# Fitting a nanobody to a NifU domain

A tyrosine on a helix near the target's N-terminus offers a partner two things at once: an aromatic ring to lean on and a hydroxyl for hydrogen bonding. It belongs to a bacterial NIF system FeS cluster assembly NifU N-terminal domain-containing protein.

The target sequence: MTDTDIYRETLLDIIKSPSNKGSLTDATVEAVEKNPMCGDIMKMQIKIANDKIAEIAFDGDACAVGVAAASLLTEELKGKSVVEAAKFTKQQLLGLIGIQLTTSRVKCATLALDVLASALKKYEKSQS

The starting nanobody (VHH): QVQLQESGGGLVQPGGSLRLSCAASGFTLSDYIMSWVRQAPGEGREWVSDILWGLNRTYYADSVKGRFTIARDNVKNTLYLLMDSLKSDDTAVYYCARREYIQSGVESYEYWGQGTQVTVSS

Co-folded model of the target and the binder:
């Protein structure tokens, strides 16, 4: 199998069984974002302890690529500091996906970053 | 000036182990996707493994999964391939390479090292 095939199979498996999809009972912060073009909606809940991400969950109505992107993103964020999480880039997220996306699918994928940014801004405001 | 230099190859017996190193200069390893690719005599290049930027995500070809481990030392700016349970089929020149994306049907490797020979024979 080629490297592209391995990346694609991994993505399909995540779509079928996404990690971290659900909810937290005791989140420190949460945020919701929408993609106004297609109506995708995503919620992210984060439990922060000692300025590190202890638990994280996402849920919502998003396309398959958006769900996979959120699953991959949240898995990478576990144990990271808030500062490190805030530096996570669009390029890093698209690289986790590993396959090239159309412009519209890029928007679906990056919704997870938008909701993360919103949640982290709320956390920062709560600390001032 | 981007440079990649592989080392650590050699002759080993079947079942043996080697650790390959790839010293990078002119860029920071954790800013890129880094790959190991091998080429056996008379064959095309075969992708072996990727490590993605400064993330914990790694990928392996089926032929090496469970036997090979890709790793990165950001302090030394050095990429590693830990090879265990080596087989005669692992005999090849091993290259480290840098790439931006994984693209179907498009060569994505920007820079290559010169390679290090691994020979597995009894």
């Amino acid at each position: 199998m080629t490297d592209t095939d391995i990346y694609r199979e991994t993505l399909l498996d995540i779509i079928k069984s996404p990690s971290n999809k659900g909810s937290l009972t005791d989140a420190t912060v949460e945020a919701v974002e929408k993609n106004p073009m297609c109506g995708d909606i995503m919620k992210m809940q984060i439990k922060i302890a000692n300025d590190k991400i202890a638990e994280i969950a996402f849920d919502g109505d998003a396309c398959a690529v958006g769900v996979a992107a959120a699953s991959l993103l949240t898995e990478e964020l576990k144990g990271k500091s808030v500062v490190e999480a805030a530096k996570f880039t669009k390029q890093q997220l698209l690289g986790l996906i590993g396959i090239q996306l159309t412009t519209s699918r890029v928007k679906c994928a990056t919704l997870a970053l938008d909701v993360l940014a919103s949640a982290l801004k709320k956390y920062e405001k709560s600390q001032s | 000036q981007v440079q990649l230099q592989e080392s650590g190859g050699g002759l080993v017996q079947p079942g043996g182990s080697l650790r390959l190193s790839c010293a990078a200069s002119g860029f920071t390893l954790s800013d890129y996707i880094m790959s190991w690719v091998r080429q056996a005599p008379g064959e095309g290049r075969e992708w072996v493994s990727d490590i993605l930027w400064g993330l914990n995500r790694t990928y392996y070809a089926d032929s090496v999964k469970g036997r090979f481990t890709i790793a990165r030392d950001n302090v030394k700016n050095t990429l590693y391939l830990l090879m265990d349970s080596l087989k005669s089929d692992d005999t090849a020149v091993y290259y480290c390479a840098r790439r931006e994306y994984i693209q179907s049907g498009v060569e994505s490797y920007e820079y290559w090292g010169q390679g290090t020979q691994v020979t597995v024979s009894s």

All structures and changes in binding here are computed, not measured. Each step edits the baseline, the best binder so far, within its binding loops CDR1, CDR2 and CDR3. Residues are numbered sequentially along each chain, without an antibody scheme.

## The CDR2 and CDR3 loops

What does L55->V/Y109->F do to the starting nanobody? Predicted affinity decreases. The edits shorten a hydrophobic side chain in CDR2 and remove a hydroxyl in CDR3. Neither the start nor the variant can be placed reliably on the target, so no contacts explain the loss.

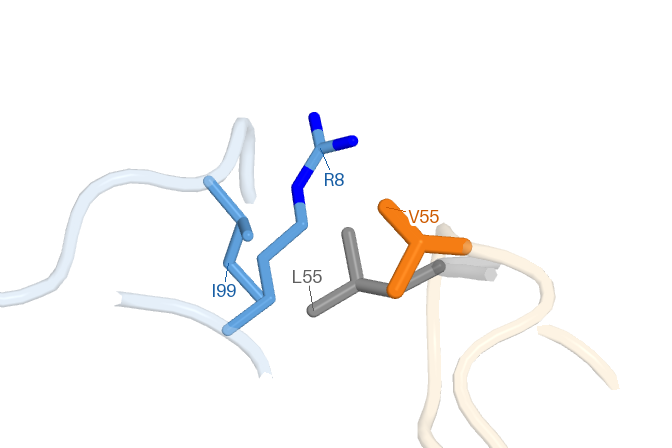
L55->V near target R8 and I99, with the old side chain in gray, the new one in orange and target residues in blue. Throughout, dashed lines are the polar contacts of just the one model drawn; the description keeps to bonds found in a majority of the models.

How about W53->R/R99->A/Y101->L? This is a poorer predicted binder than the start. Two aromatic side chains go, and a positive charge moves from CDR3 to CDR2. The binding position remains uncertain, and so does the cause.

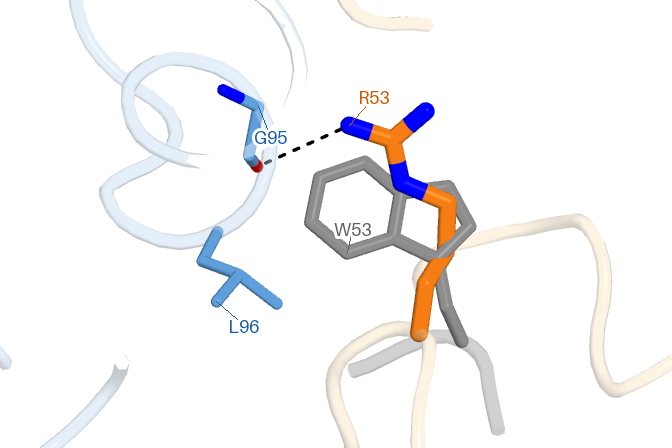
W53->R beside target G95 and L96.

And W53->A/R99->N? The pair is expected to hurt, leaving the start as the baseline. Both side chains shrink and a charge disappears, but there is still no dependable model of the complex to interpret.

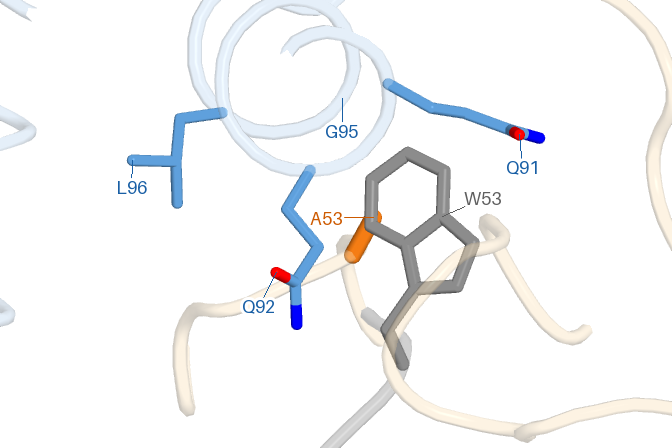
W53->A near target Q91, Q92, G95 and L96.

What happens with L52->N/W53->G in CDR2? Predicted affinity increases greatly, and both edits enter the baseline. The nanobody now has a well-defined position. Its N52 hydrogen-bonds to the backbone of target G95 and rests against L96, while its G53 just grazes target E76 and L96.

Asparagine's amide can pair with exposed backbone as leucine's side chain cannot, and glycine may let the loop bend closer. Removing tryptophan did not suffice in the two previous variants, although both also lost binder R99. Neither edit is tested alone, so the credit stays with the pair.

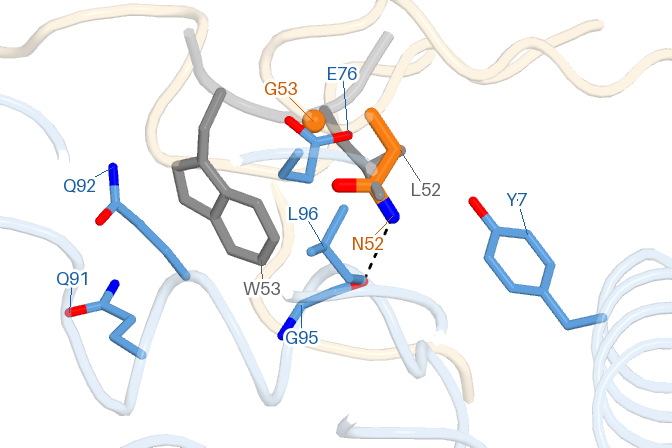
L52->N/W53->G among target Y7, E76, G95 and L96.

## Around the N-terminal helix and target G95

How does N52->K/Y59->K/I102->Y compare with this baseline? It is a far poorer predicted binder. In the baseline, binder Y59 lies against target Y7 and T10. Binder I102 nestles among target D3, T4, Y7 and G98, sharing a backbone hydrogen bond with G98. Two lysines and a larger ring may disturb these contacts and those of binder N52, but the variant has no trustworthy placement to confirm it.

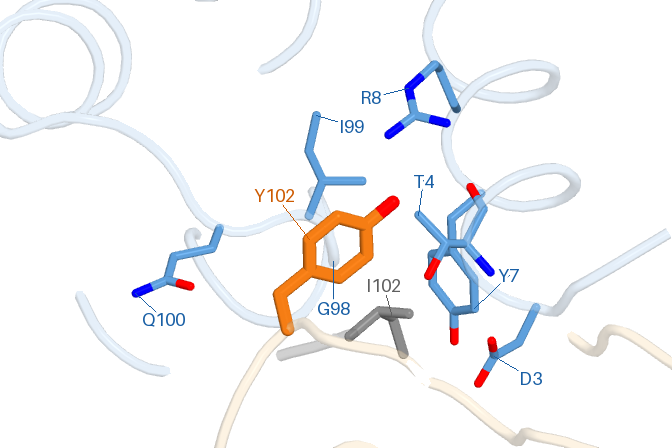
I102->Y near target D3, T4, Y7 and G98.

What if the edits are Y32->Q/Y59->R? Predicted affinity decreases sharply, and the binding position becomes unclear. Binder Y32, in CDR1, had leaned on target Q91, and binder Y59 on the N-terminal helix. Flexible polar chains may be poor substitutes for these flat packing surfaces.

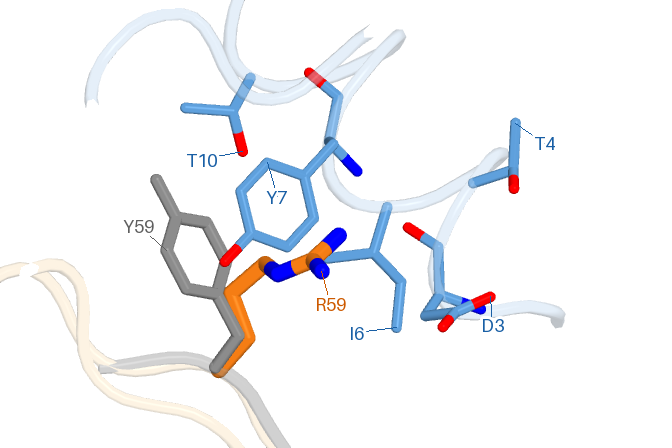
Y59->R beside target I6, Y7 and T10.

Where does I33->A/Y101->L/I102->L lead? It is expected to hurt badly. Baseline I33 touches target G95, and baseline Y101 touches target Q100. The replacements are all hydrophobic, yet the complex loses its definition, which suggests that size and shape matter at one or more of these positions.

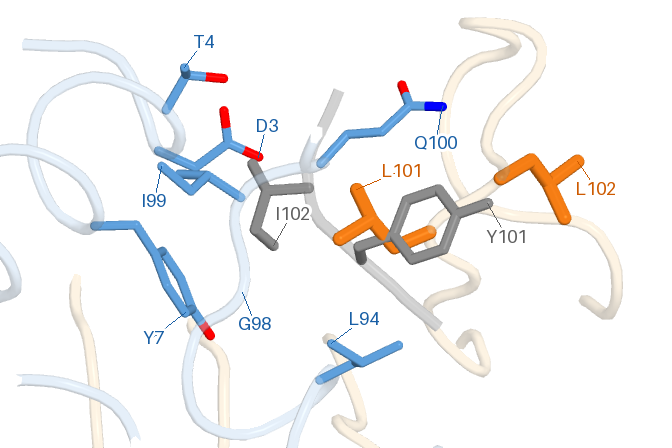
Y101->L/I102->L near target Y7, G98, I99 and Q100.

What about the polar set I33->D/N52->S/S104->R? The result is a much poorer predicted binder, with no settled position. Aspartate puts a charge where isoleucine met target G95, and serine may be too short to reach that glycine's backbone. Binder S104 had only brushed target T4, though a long arginine there could also interfere.

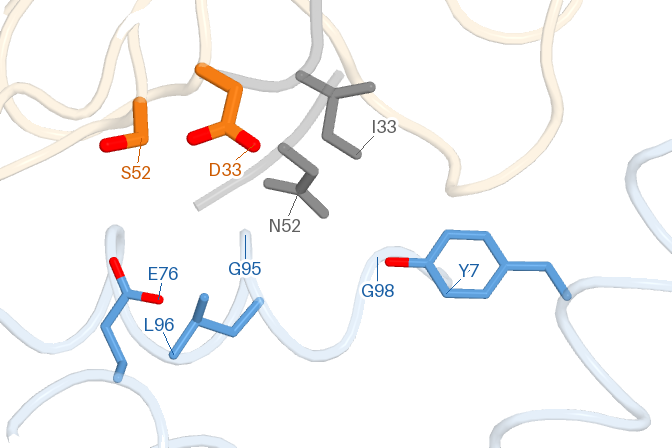
I33->D/N52->S near target Y7, G95 and L96.

How does CDR2 respond to N52->P/G53->A/Y59->S? Predicted affinity decreases steeply. Proline cannot donate the hydrogen bond to target G95, alanine restricts the backbone more than glycine, and serine lacks the ring that met target Y7 and T10. Any of these could contribute, and the variant's own contacts are too uncertain to decide.

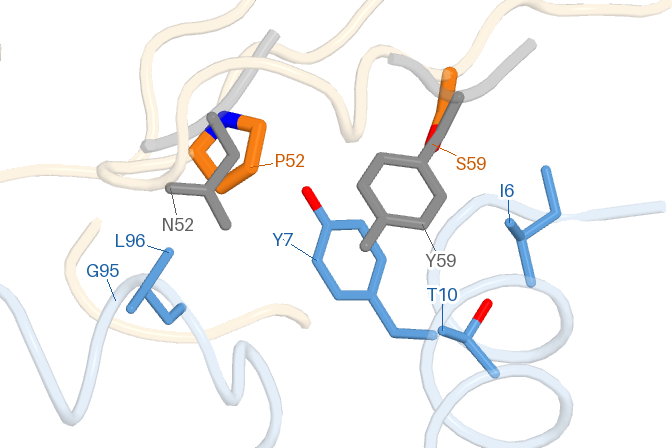
N52->P/Y59->S with target Y7, T10, G95 and L96.

What comes of Y59->D/I102->L? The pair is expected to hurt severely, and no clear arrangement emerges. Both original side chains contact target Y7. Trading one for a small acid and moving the branch point of the other plausibly loosens the fit around that ring.

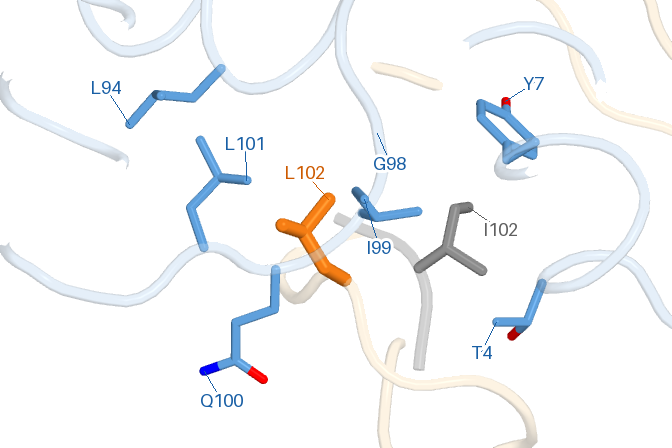
I102->L near target T4, Y7 and G98.

## Target E76 and the loop around Q100

Does G54->M/Y59->N/Y101->F change the picture? It gives a far poorer predicted binder that cannot be placed with confidence. The backbone of binder G54 had hydrogen-bonded to target E76, an approach that methionine might obstruct. The ring at binder position 59 also goes, so the effect of losing the Y101 hydroxyl cannot be separated out.

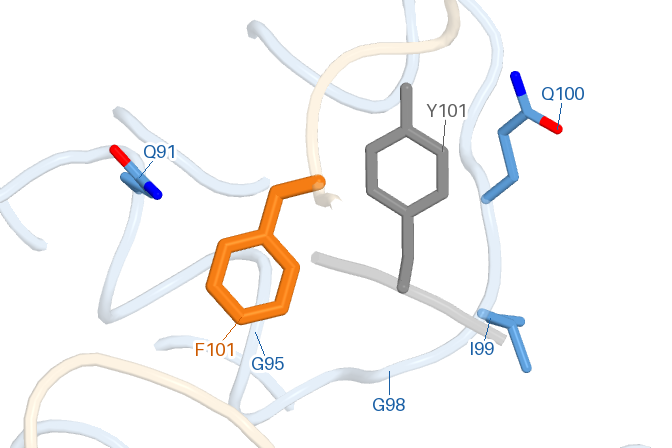
Y101->F near target Q91, G98, I99 and Q100.

What does N52->L/I102->L do? Predicted affinity decreases greatly, and the placement becomes unreliable. The starting leucine returns, removing the amide that bonded to target G95, while binder G53 stays. This fits a role for binder N52, but I102->L has also appeared in two other weakened variants and could be responsible.

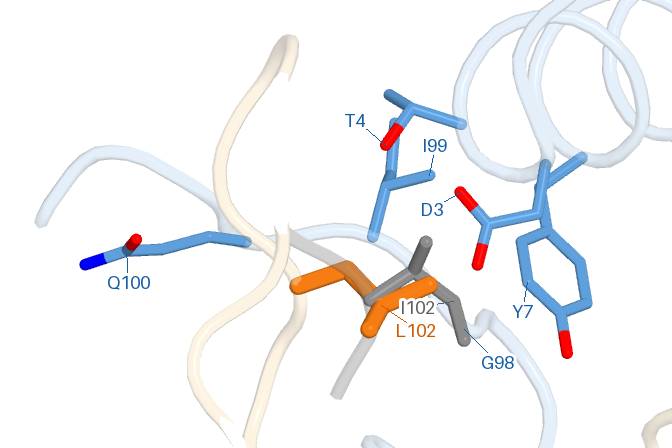
I102->L among target D3, T4, Y7 and G98.

How does N52->M/L55->K fare? It is expected to hurt substantially. Binder L55 had rested against target E75 and E76, its backbone bonding to E76. Lysine looks a natural partner for two glutamates, but no credible complex shows such a pairing. Losing the N52 amide may outweigh any attraction, or leucine's packing may itself matter.

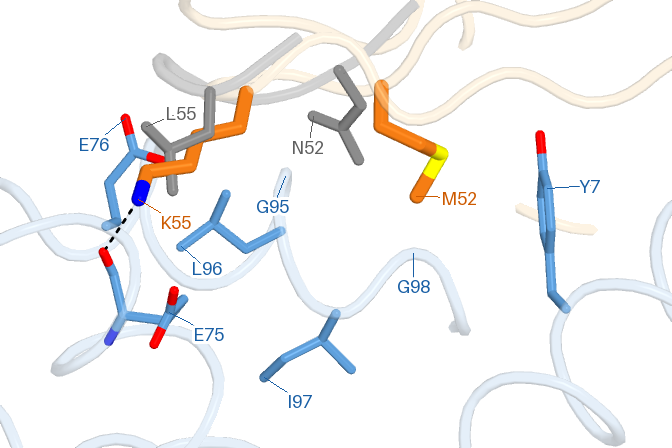
N52->M/L55->K with target E75, E76, G95 and L96.

And L55->N/Q103->Y? This is a much poorer predicted binder, with its position in doubt. Binder Q103 had only skimmed target T4 and Q100, though tyrosine could crowd that space. All three variants replacing binder L55 fare worse, hinting that leucine suits the hydrocarbon stems of the target's glutamates, but each includes another edit.

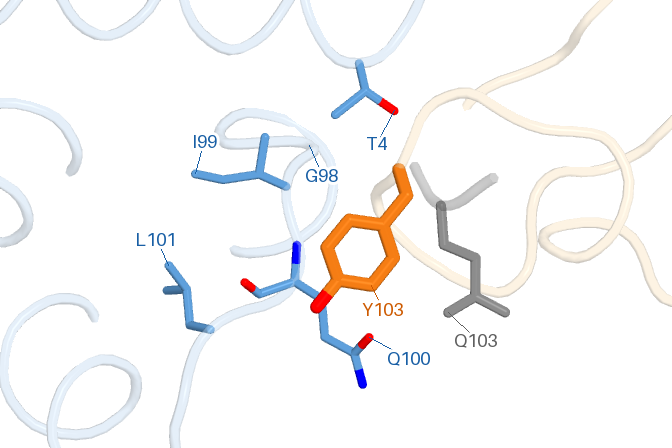
Q103->Y near target T4, Q100 and L101.

What follows from I33->L/G53->S/S104->F? Predicted affinity decreases markedly, leaving no dependable contacts to inspect. The edits reshape the side chain against target G95 and enlarge two residues that had touched the target only lightly. A light contact need not mean spare room, and glycine may be supporting the shape of CDR2.

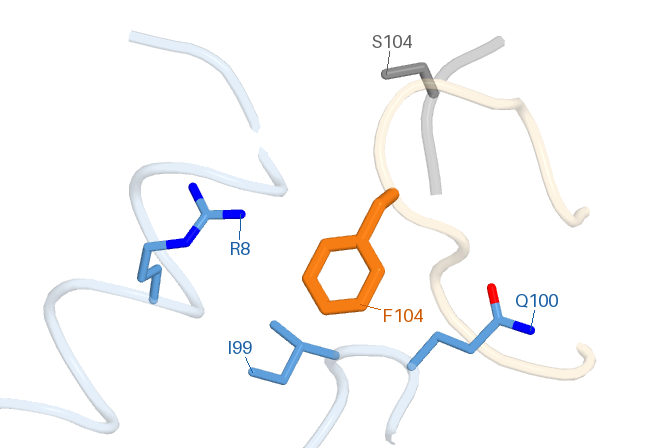
S104->F near target R8, I99 and Q100.

What is the effect of D31->Y/G53->Y/R57->K? The set is expected to hurt a great deal, so the baseline still carries only L52->N/W53->G. Binder D31 had hydrogen-bonded to target Q92, and binder R57 had lain against target L72. Changing them, or restoring aromatic bulk at position 53, could explain why the variant finds no clear position.

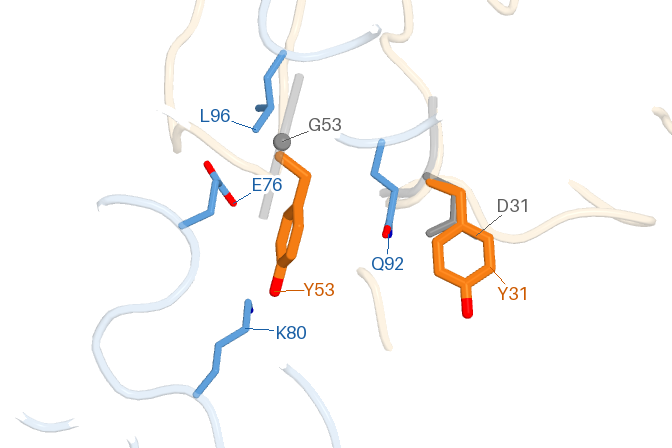
D31->Y/G53->Y with target E76, K80, Q92 and L96.

How does CDR3 respond to S104->G/E107->L/E110->Q? Predicted affinity increases greatly, and all three edits join the baseline. Binder E107 had no consistent target contact, whereas L107 settles against target G98 and I99, with a backbone hydrogen bond to Q100. Binder position 104 trades a faint contact with target T4 for faint ones with L94 and V106. Position 110 makes no lasting contact before or after.

Unedited residues shift too. Binder Y101 stops leaning on target Q100 and gains hydrogen bonds to Q91 and the L94 backbone. Binder I102 leaves target D3 and T4, while binder R57 gains a salt bridge to target E76. Glycine may let CDR3 rearrange so that leucine meets a nonpolar patch, and shedding two negative charges could also contribute. No variant separates these effects.

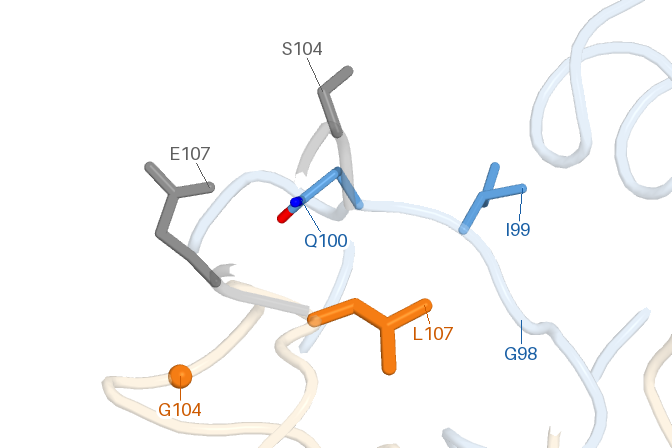
S104->G/E107->L beside target G98, I99 and Q100.

## The whole interface

The best design carries L52->N/W53->G/S104->G/E107->L/E110->Q. It is a far better predicted binder than the start, with a confidently modelled interface.

Its sequence: QVQLQESGGGLVQPGGSLRLSCAASGFTLSDYIMSWVRQAPGEGREWVSDINGGLNRTYYADSVKGRFTIARDNVKNTLYLLMDSLKSDDTAVYYCARREYIQGGVLSYQYWGQGTQVTVSS

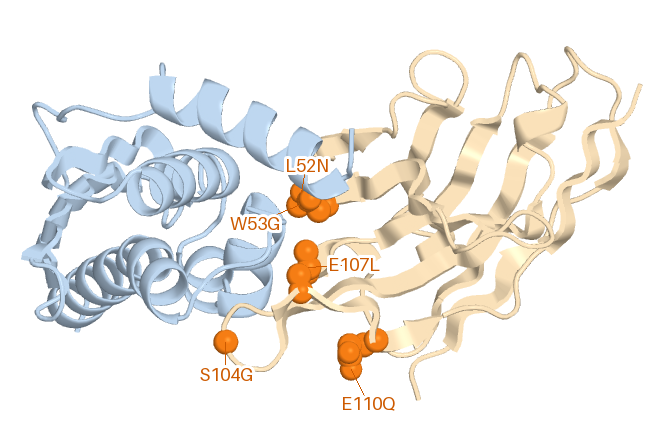
The final complex, with the target in pale blue, the binder in pale orange and side chains that differ from the start as orange spheres.

Along the target's N-terminal helix, the predictions favor aromatic packing with polar support. Binder Y59 covers target I6, Y7 and T10, and framework W47 meets target D3 and I6. Binder D50 and N52 hydrogen-bond to target Y7, while binder R99 forms a salt bridge with target D3.

Around target G95, they favor an amide at binder position 52 to reach the backbone, with glycine at 53 and isoleucine at 33. Binder D31 and Y32 meet target Q92 and Q91, respectively. Target E76 takes a backbone hydrogen bond from binder G54, packing from L55 and a positive charge from R57.

At the target's G98 to L101 loop, the favored CDR3 has tyrosine at 101 for packing and hydrogen bonds, glycines at 104 and 105, and leucine at 107. The predictions argue against combinations that add bulk at binder positions 53 or 54, remove the amide at 52 or the ring at 59, or replace I33, L55 or I102. Because every step bundles edits, these preferences are firmer for the combinations than for any single residue.